Editing a minibinder against a HEPN domain-containing protein

The target is a HEPN domain-containing protein from Rhodobacterales.

Target sequence: MANEDKYSAVGLFNYAHSYAASAIELEGSSIDATHPDAVVYYLYFHAIELYLKSYLLAYGNTAEQLRQKYGHNVRKLANACAALGLTLEDGDVQVIDLMKETDNVISSRYLRTGHHTRLPFIAFQETCYRLHEQICTKAYEKVGGQRRPVLRISKKNTLIRPHADH

Starting binder sequence: DYELPKVVEVSVDSPVSADEVARWVERRGWRLRQIRKTEDGRIALLAFRNEDGDLLIVVVLIFPYHTNILFFFFRPKQ

This is the structural model for those sequences.
């Protein structure tokens, strides 16, 4: 995929899938006693943002419009997608709200103090799955004959411990 | 227990194998501790340690015409 493909609906969709699949792989592996929860959350956060951006590109927005109107504001991205018919379950809204809170210093500070409960990885995985399934058709609508990526949900549920234990 | 990671993303306009990435990282003073590759060859996850006890997690995303490499550098808290 060339750099120009990075800014197309299908390009961003394929990136989103790769980030989500990587999060699922890392979450399901014991890649050593080091604790890469931050890595897994980073990958899921990026995947969700890219899925939402890919949907907006598929509906005719430009990369410049996305940058100017939304930046990295996942709540605004999600609202714009919903206005275009994307369905968000209550769990998806909870995930997106948590992402908004962790995107700034105050939200990050609250997570460190234990005032916010982390959502389990399964919640992020399910949101990525629901976004993937809904967006794939639209992202690939102008791309014939190509094999579409599949996002496989892990059968093992991963629970995160609440930081309230601090 | 670690400080928040420094994250570096590199895009390469050619396919790069996980083994090539591992060798490049090891030449820079990191020791490979684990490597996991997906069956389809599209994702590789690598973990490294250095002499100071720092952790490096590398995620290699392999596409037909390019490779994205994510480096997550973790320093232990003081």
């Amino acid at each position: 995929m060339a750099n120009e493909d990075k800014y197309s609906a299908v390009g961003l969709f394929n990136y989103a899938h790769s980030y989500a699949a990587s999060a699922i792989e890392l979450e399901g592996s014991s890649i050593d006693a080091t604790h890469p929860d931050a890595v897994v959350y980073y990958l899921y956060f990026h995947a969700i943002e890219l899925y939402l951006k890919s949907y907006l590109l598929a509906y005719g927005n430009t990369a410049e419009q996305l940058r100017q109107k939304y930046g990295h504001n996942v709540r605004k991205l999600a609202n714009a997608c919903a206005a275009l018919g994307l369905t968000l379950e209550d769990g998806d809204v909870q995930v997106i709200d948590l992402m908004k809170e962790t995107d700034n210093v105050i939200s990050s500070r609250y997570l460190r103090t234990g005032h916010h409960t982390r959502l389990p990885f399964i919640a992020f995985q399910e949101t990525c799955y629901r976004l993937h399934e809904q967006i794939c058709t639209k992202a690939y609508e102008k791309v014939g004959g190509q094999r579409r990526p599949v996002l496989r949900i892990s059968k093992k549920n991963t629970l995160i411990r609440p930081h309230a234990d601090h | 227990d670690y400080e928040l990671p420094k994250v570096v993303e590199v895009s390469v306009d050619s396919p790069v194998s996980a083994d090539e990435v591992a060798r490049w990282v090891e030449r820079r003073g990191w020791r490979l501790r684990q490597i996991r590759k997906t069956e389809d060859g599209r994702i590789a996850l690598l973990a490294f340690r250095n002499e100071d006890g720092d952790l490096l997690i590398v995620v290699v995303l392999i596409f037909p015409y390019h490779t994205n490499i994510l480096f997550f550098f973790f320093r232990p808290k003081q």

All structures and outcomes here come from computer prediction, not from measurement.

What does V to I at binder position 7 do?

Result: The design is expected to be a weaker binder. V7, on the first strand, rests against target Y42. With isoleucine, no reliable bound arrangement emerges, so contacts cannot explain the loss. The starting sequence remains the working design.

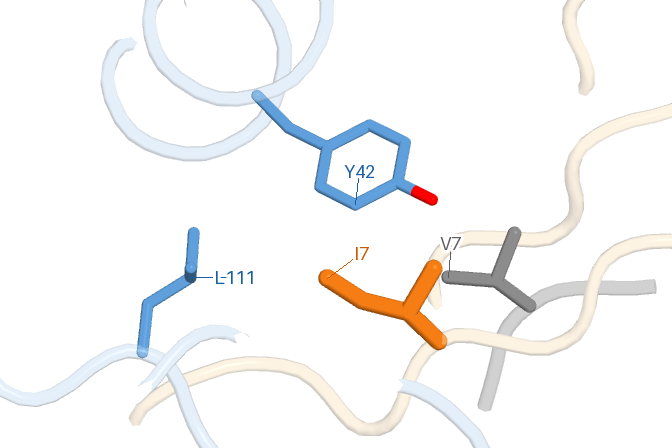
V to I at position 7 beside target Y42 and L111, with the old side chain gray, the new one orange and target residues blue. Each close-up shows one of several predicted models, with close polar atoms joined by dashes; a bond that most other predictions lack is treated as absent in the text.

How does L to M at position 61 fare?

Result: Predicted affinity rises, and M61 enters the working design. Both side chains reach from the fourth strand to target S18 and Y19, though binder P5 now loses contact with target A38. Flexible, unbranched methionine may settle better against this helix.

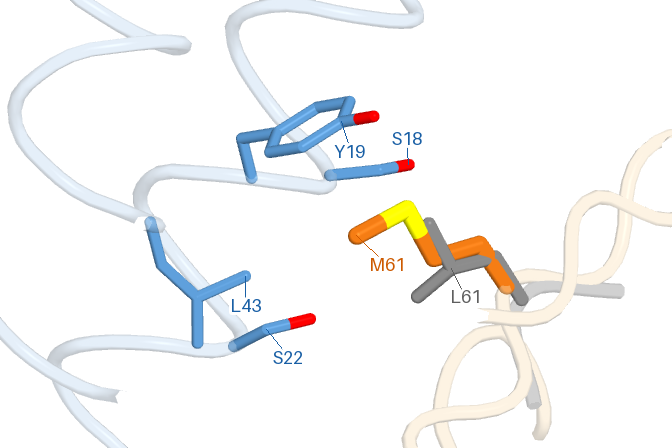
L to M at position 61, with target S18, Y19, S22 and L43.

What about R to F at position 33?

Result: Computed binding holds steady, and R33 stays. This second-strand arginine has no consistent target partner, and phenylalanine only grazes target I31. Binder Q34 loses its hydrogen bond to the backbone of target D32, and binder I43 leaves target A21.

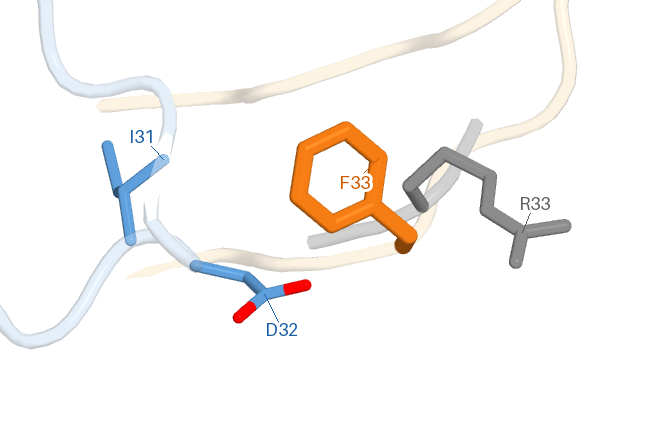
R to F at position 33, with target I31 and D32.

What follows from L to Y at position 70?

Result: The edit is predicted to impair binding severely and is dropped. L70, on the fifth strand, lies against target Y19. The tyrosine version cannot be placed on the target with confidence, perhaps because a rigid ring with a hydroxyl does not fit leucine's space.

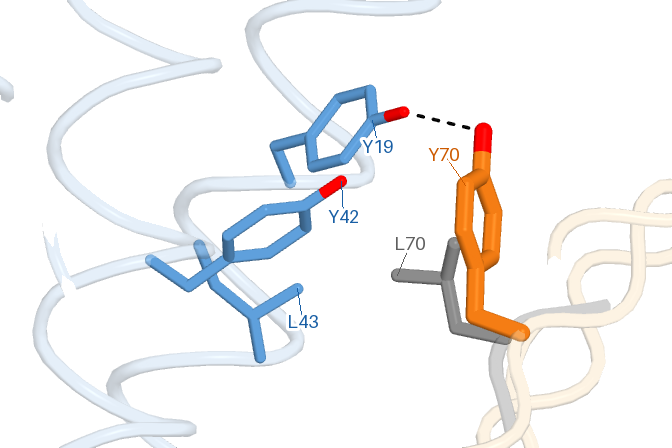
L to Y at position 70, with target Y19, Y42 and L43.

How does binding respond to N to H at position 68?

Result: Computed binding goes up, and H68 joins the working design. Like asparagine, this fifth-strand histidine touches target Y15 and hydrogen-bonds to target Y19. Its ring may suit these aromatic neighbors better while preserving the polar link. Binder E9 also gains a hydrogen bond to target Y42, while binder Q34 loses one to the backbone of target S30 and binder I43 slips off target A21.

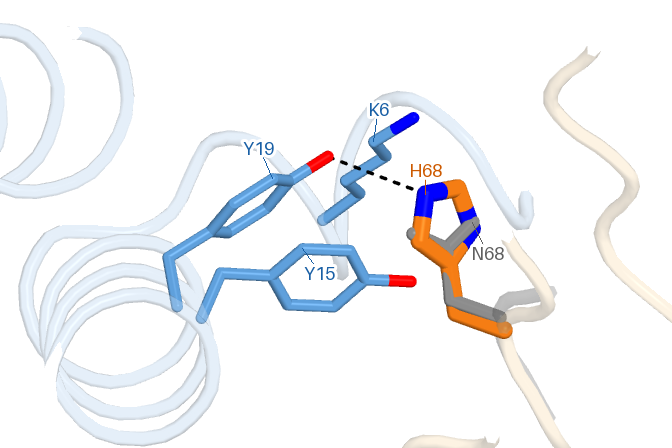
N to H at position 68, with target K6, Y15 and Y19.

And R to K at position 36?

Result: Predicted affinity is about the same, so R36 remains. On the second strand, arginine lies against target E25 and S29 and forms a salt bridge with E25. Lysine keeps only the salt bridge, while binder Q34 regains its bond to target S30. Either positive side chain seems adequate.

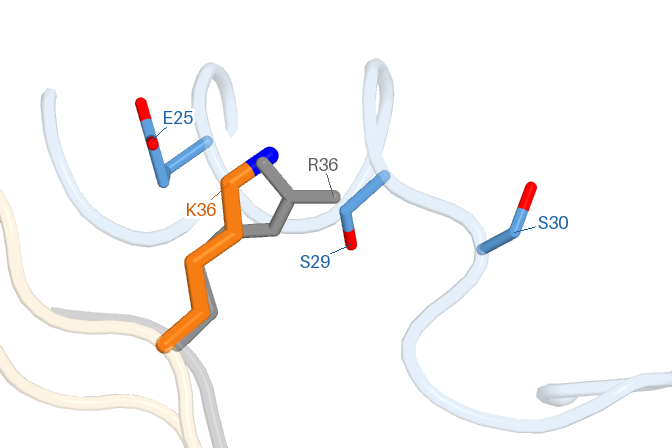
R to K at position 36, with target E25, S29 and S30.

What happens with D to Y at position 13?

Result: The edit is computed to be neutral and is set aside. D13 sits in a loop without a lasting target contact. Tyrosine reaches target A2, near the start of that chain, and binder I43 returns to target A21, with no evident benefit.

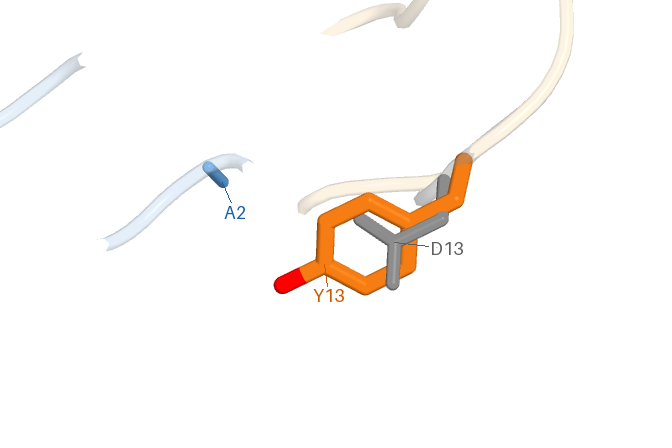
D to Y at position 13, with target A2.

What is the effect of L to W at position 4?

Result: Computed binding barely moves, and L4 stays. In the binder's opening loop, leucine touches target R112. Tryptophan instead spreads across target A38, I106, S107 and L111, while binder R36 leaves target S29. Touching more of the target does not automatically help.

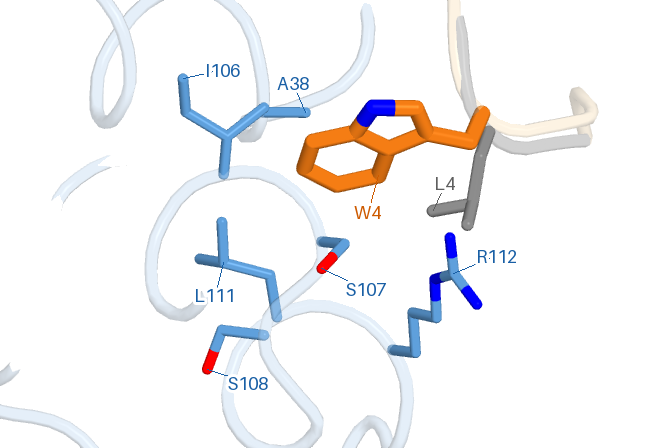
L to W at position 4, with target A38, I106, S107, L111 and R112.

Where does M to I at position 61 lead?

Result: Predicted affinity falls sharply, so M61 is retained. Methionine contacts target S18 and Y19, whereas isoleucine contacts Y15 and Y19, and the binder shifts. Binder R42, L45 and F63 lose their contacts with target P149, E25 and N14, respectively. Unlike leucine and methionine, isoleucine branches right beside the backbone, which may prevent the same seating.

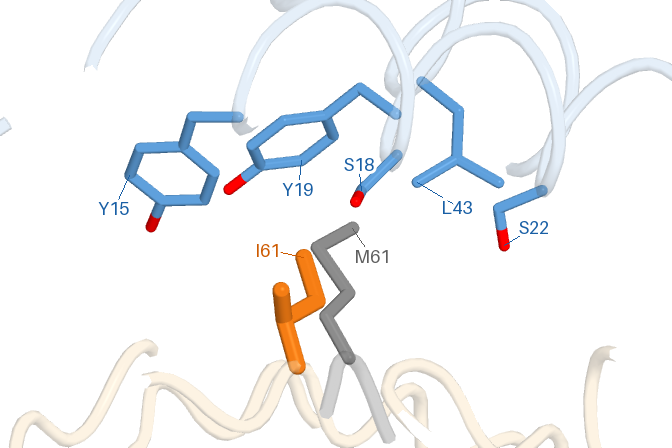
M to I at position 61, with target Y15, S18, Y19 and S22.

How does P to Y at position 5 turn out?

Result: The design is expected to bind about as well, and P5 is kept. This loop proline only brushes target A38, and tyrosine finds no stable partner, although binder I43 regains target A21. The position appears to contribute little.

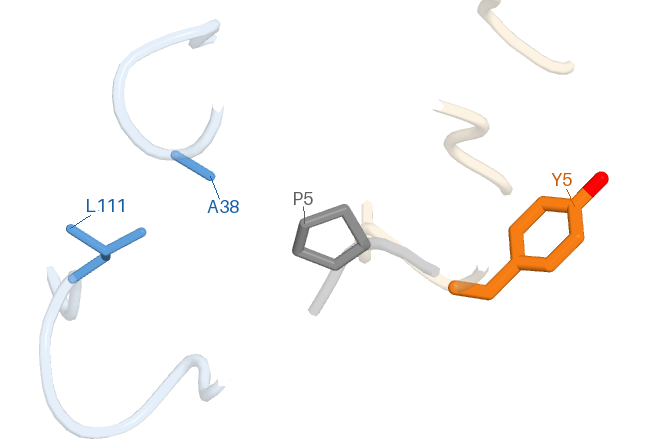
P to Y at position 5, with target A38 and L111.

What comes of R to T at position 49?

Result: Predicted binding is essentially unchanged, and the edit is left out. R49, on the third strand, makes glancing contact with target T34. The shorter threonine gives up that contact, which seems dispensable.

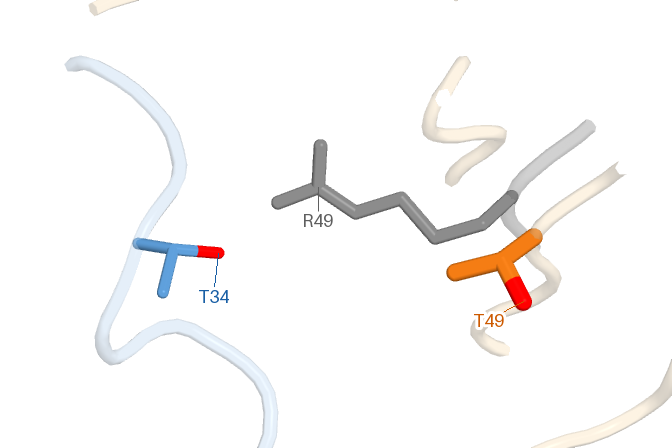
R to T at position 49, with target T34.

What does F to I at position 72 change?

Result: Computed affinity stays level, and F72 remains. This fifth-strand ring covers target V39 and Y42, while isoleucine holds only V39. Binder L70 also loses target Y19, and binder R42 gains a hydrogen bond to the backbone of target R147. A smaller hydrophobic residue may suffice, or the changes may offset each other.

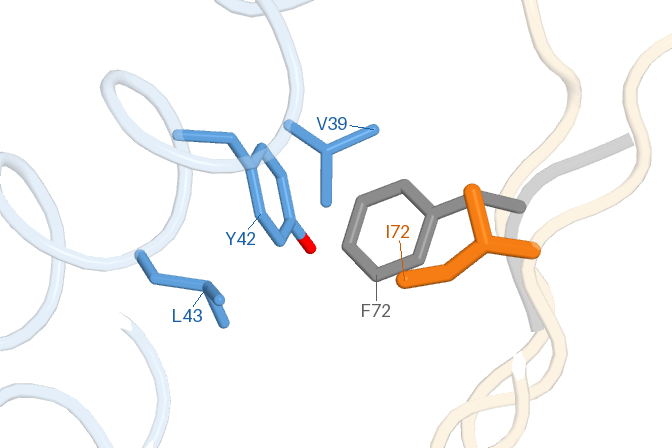
F to I at position 72, with target V39, Y42 and L43.

What about H to Y at position 66?

Result: The edit is computed to be unfavorable, so H66 stays. This fifth-strand histidine both lies against target Y15 and hydrogen-bonds to it. Tyrosine keeps the contact without the bond, which probably explains the drop, despite a restored bond between binder Q34 and target S30.

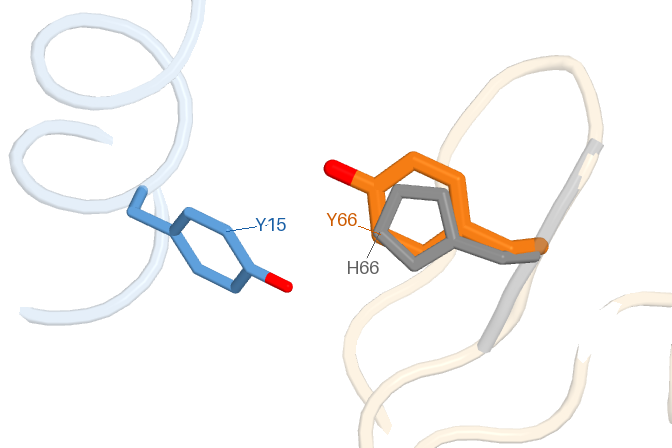
H to Y at position 66, with target Y15.

How does L to I at position 55 compare?

Result: No real change in affinity is predicted, and L55 is retained. From the fourth strand, leucine meets target loop residues T34 and P36, and isoleucine only T34. This site seems to tolerate either shape.

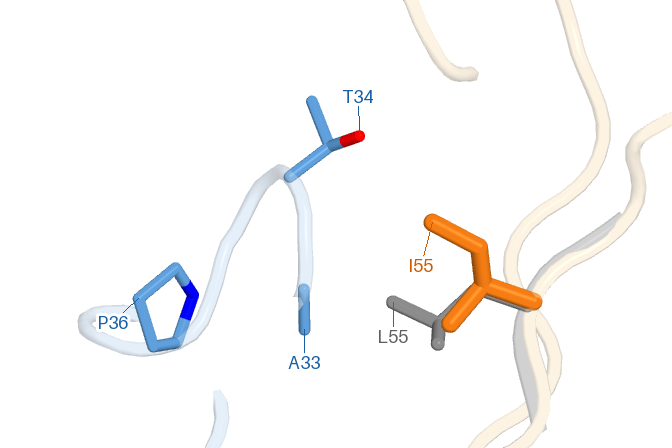
L to I at position 55, with target A33, T34 and P36.

What does I to Y at position 43 bring?

Result: The design is expected to be a much weaker binder, and I43 stays. On the third strand, isoleucine sits against target S18 and S22. Tyrosine contacts A21 and S22 and hydrogen-bonds to the A21 backbone, but binder T38 loses target E25 and binder F63 loses target S18. The ring is probably too bulky so close to the helix.

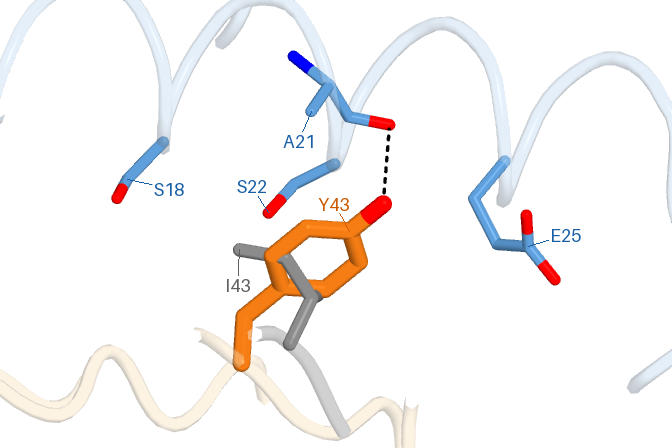
I to Y at position 43, with target S18, A21, S22 and E25.

What happens with V to R at position 7?

Result: The edit is computed to be neutral, so V7 remains. Arginine preserves valine's contact with target Y42 and adds a hydrogen bond to it. Size alone is therefore unlikely to explain the isoleucine result. Arginine's flexibility may help, though the working design has also changed since then.

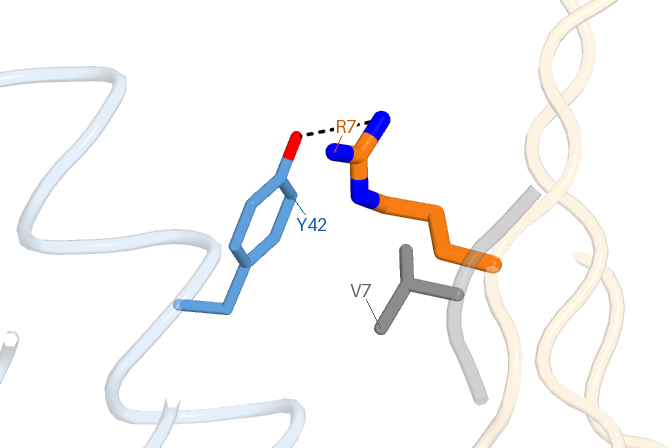
V to R at position 7, with target Y42.

And L to Y at position 4?

Result: Predicted affinity again holds level, and L4 is kept. Tyrosine trades leucine's contact with target R112 for target I106, and binder I43 picks up target A21. As with tryptophan, this loop seems to accept a ring without profiting from it.

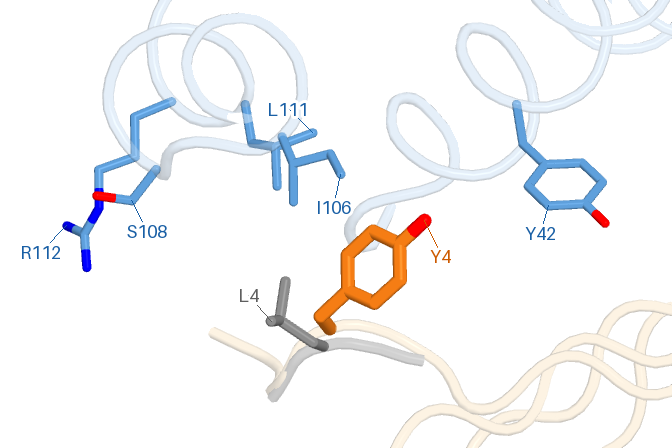
L to Y at position 4, with target Y42, I106, L111 and R112.

The best design overall carries L to M at position 61 and N to H at position 68. It is expected to be a much stronger binder than the start, and its interface is modelled with confidence.

Final sequence: DYELPKVVEVSVDSPVSADEVARWVERRGWRLRQIRKTEDGRIALLAFRNEDGDLLIVVVMIFPYHTHILFFFFRPKQ

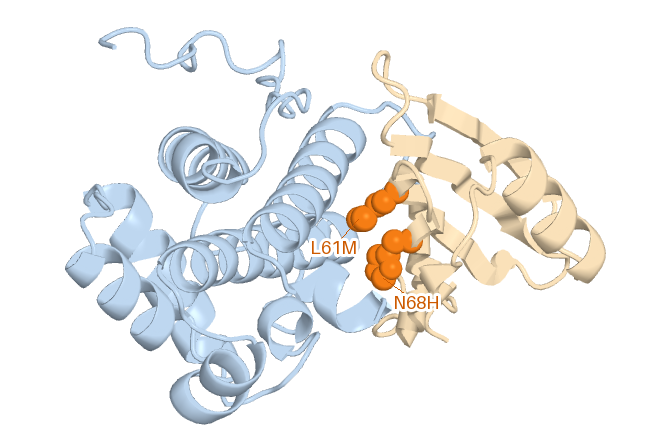
The final complex, with the target pale blue, the binder pale orange and the side chains that differ from the start as orange spheres.

The predictions favor a binder sheet fitted closely to the target helix bearing Y15, S18, Y19 and S22. Facing it, they prefer methionine at binder position 61, the nonaromatic I43 and L70, and histidines at 66 and 68 that combine ring contact with hydrogen bonds to the target's tyrosines.

Around this core, either arginine or lysine at binder position 36 serves target E25, phenylalanine or isoleucine at 72 covers target V39, and valine or arginine at 7 meets target Y42. Binder E9, L45, F63 and F74 also make contacts, but their importance is untested. The edits at 4, 5, 13, 33, 49 and 55 make little computed difference.

The predictions argue most strongly against tyrosine at binder positions 43 and 70 and isoleucine at 61, and also against tyrosine at 66 and isoleucine at 7. They appear to reward a good fit at the core more than added contacts at the edges.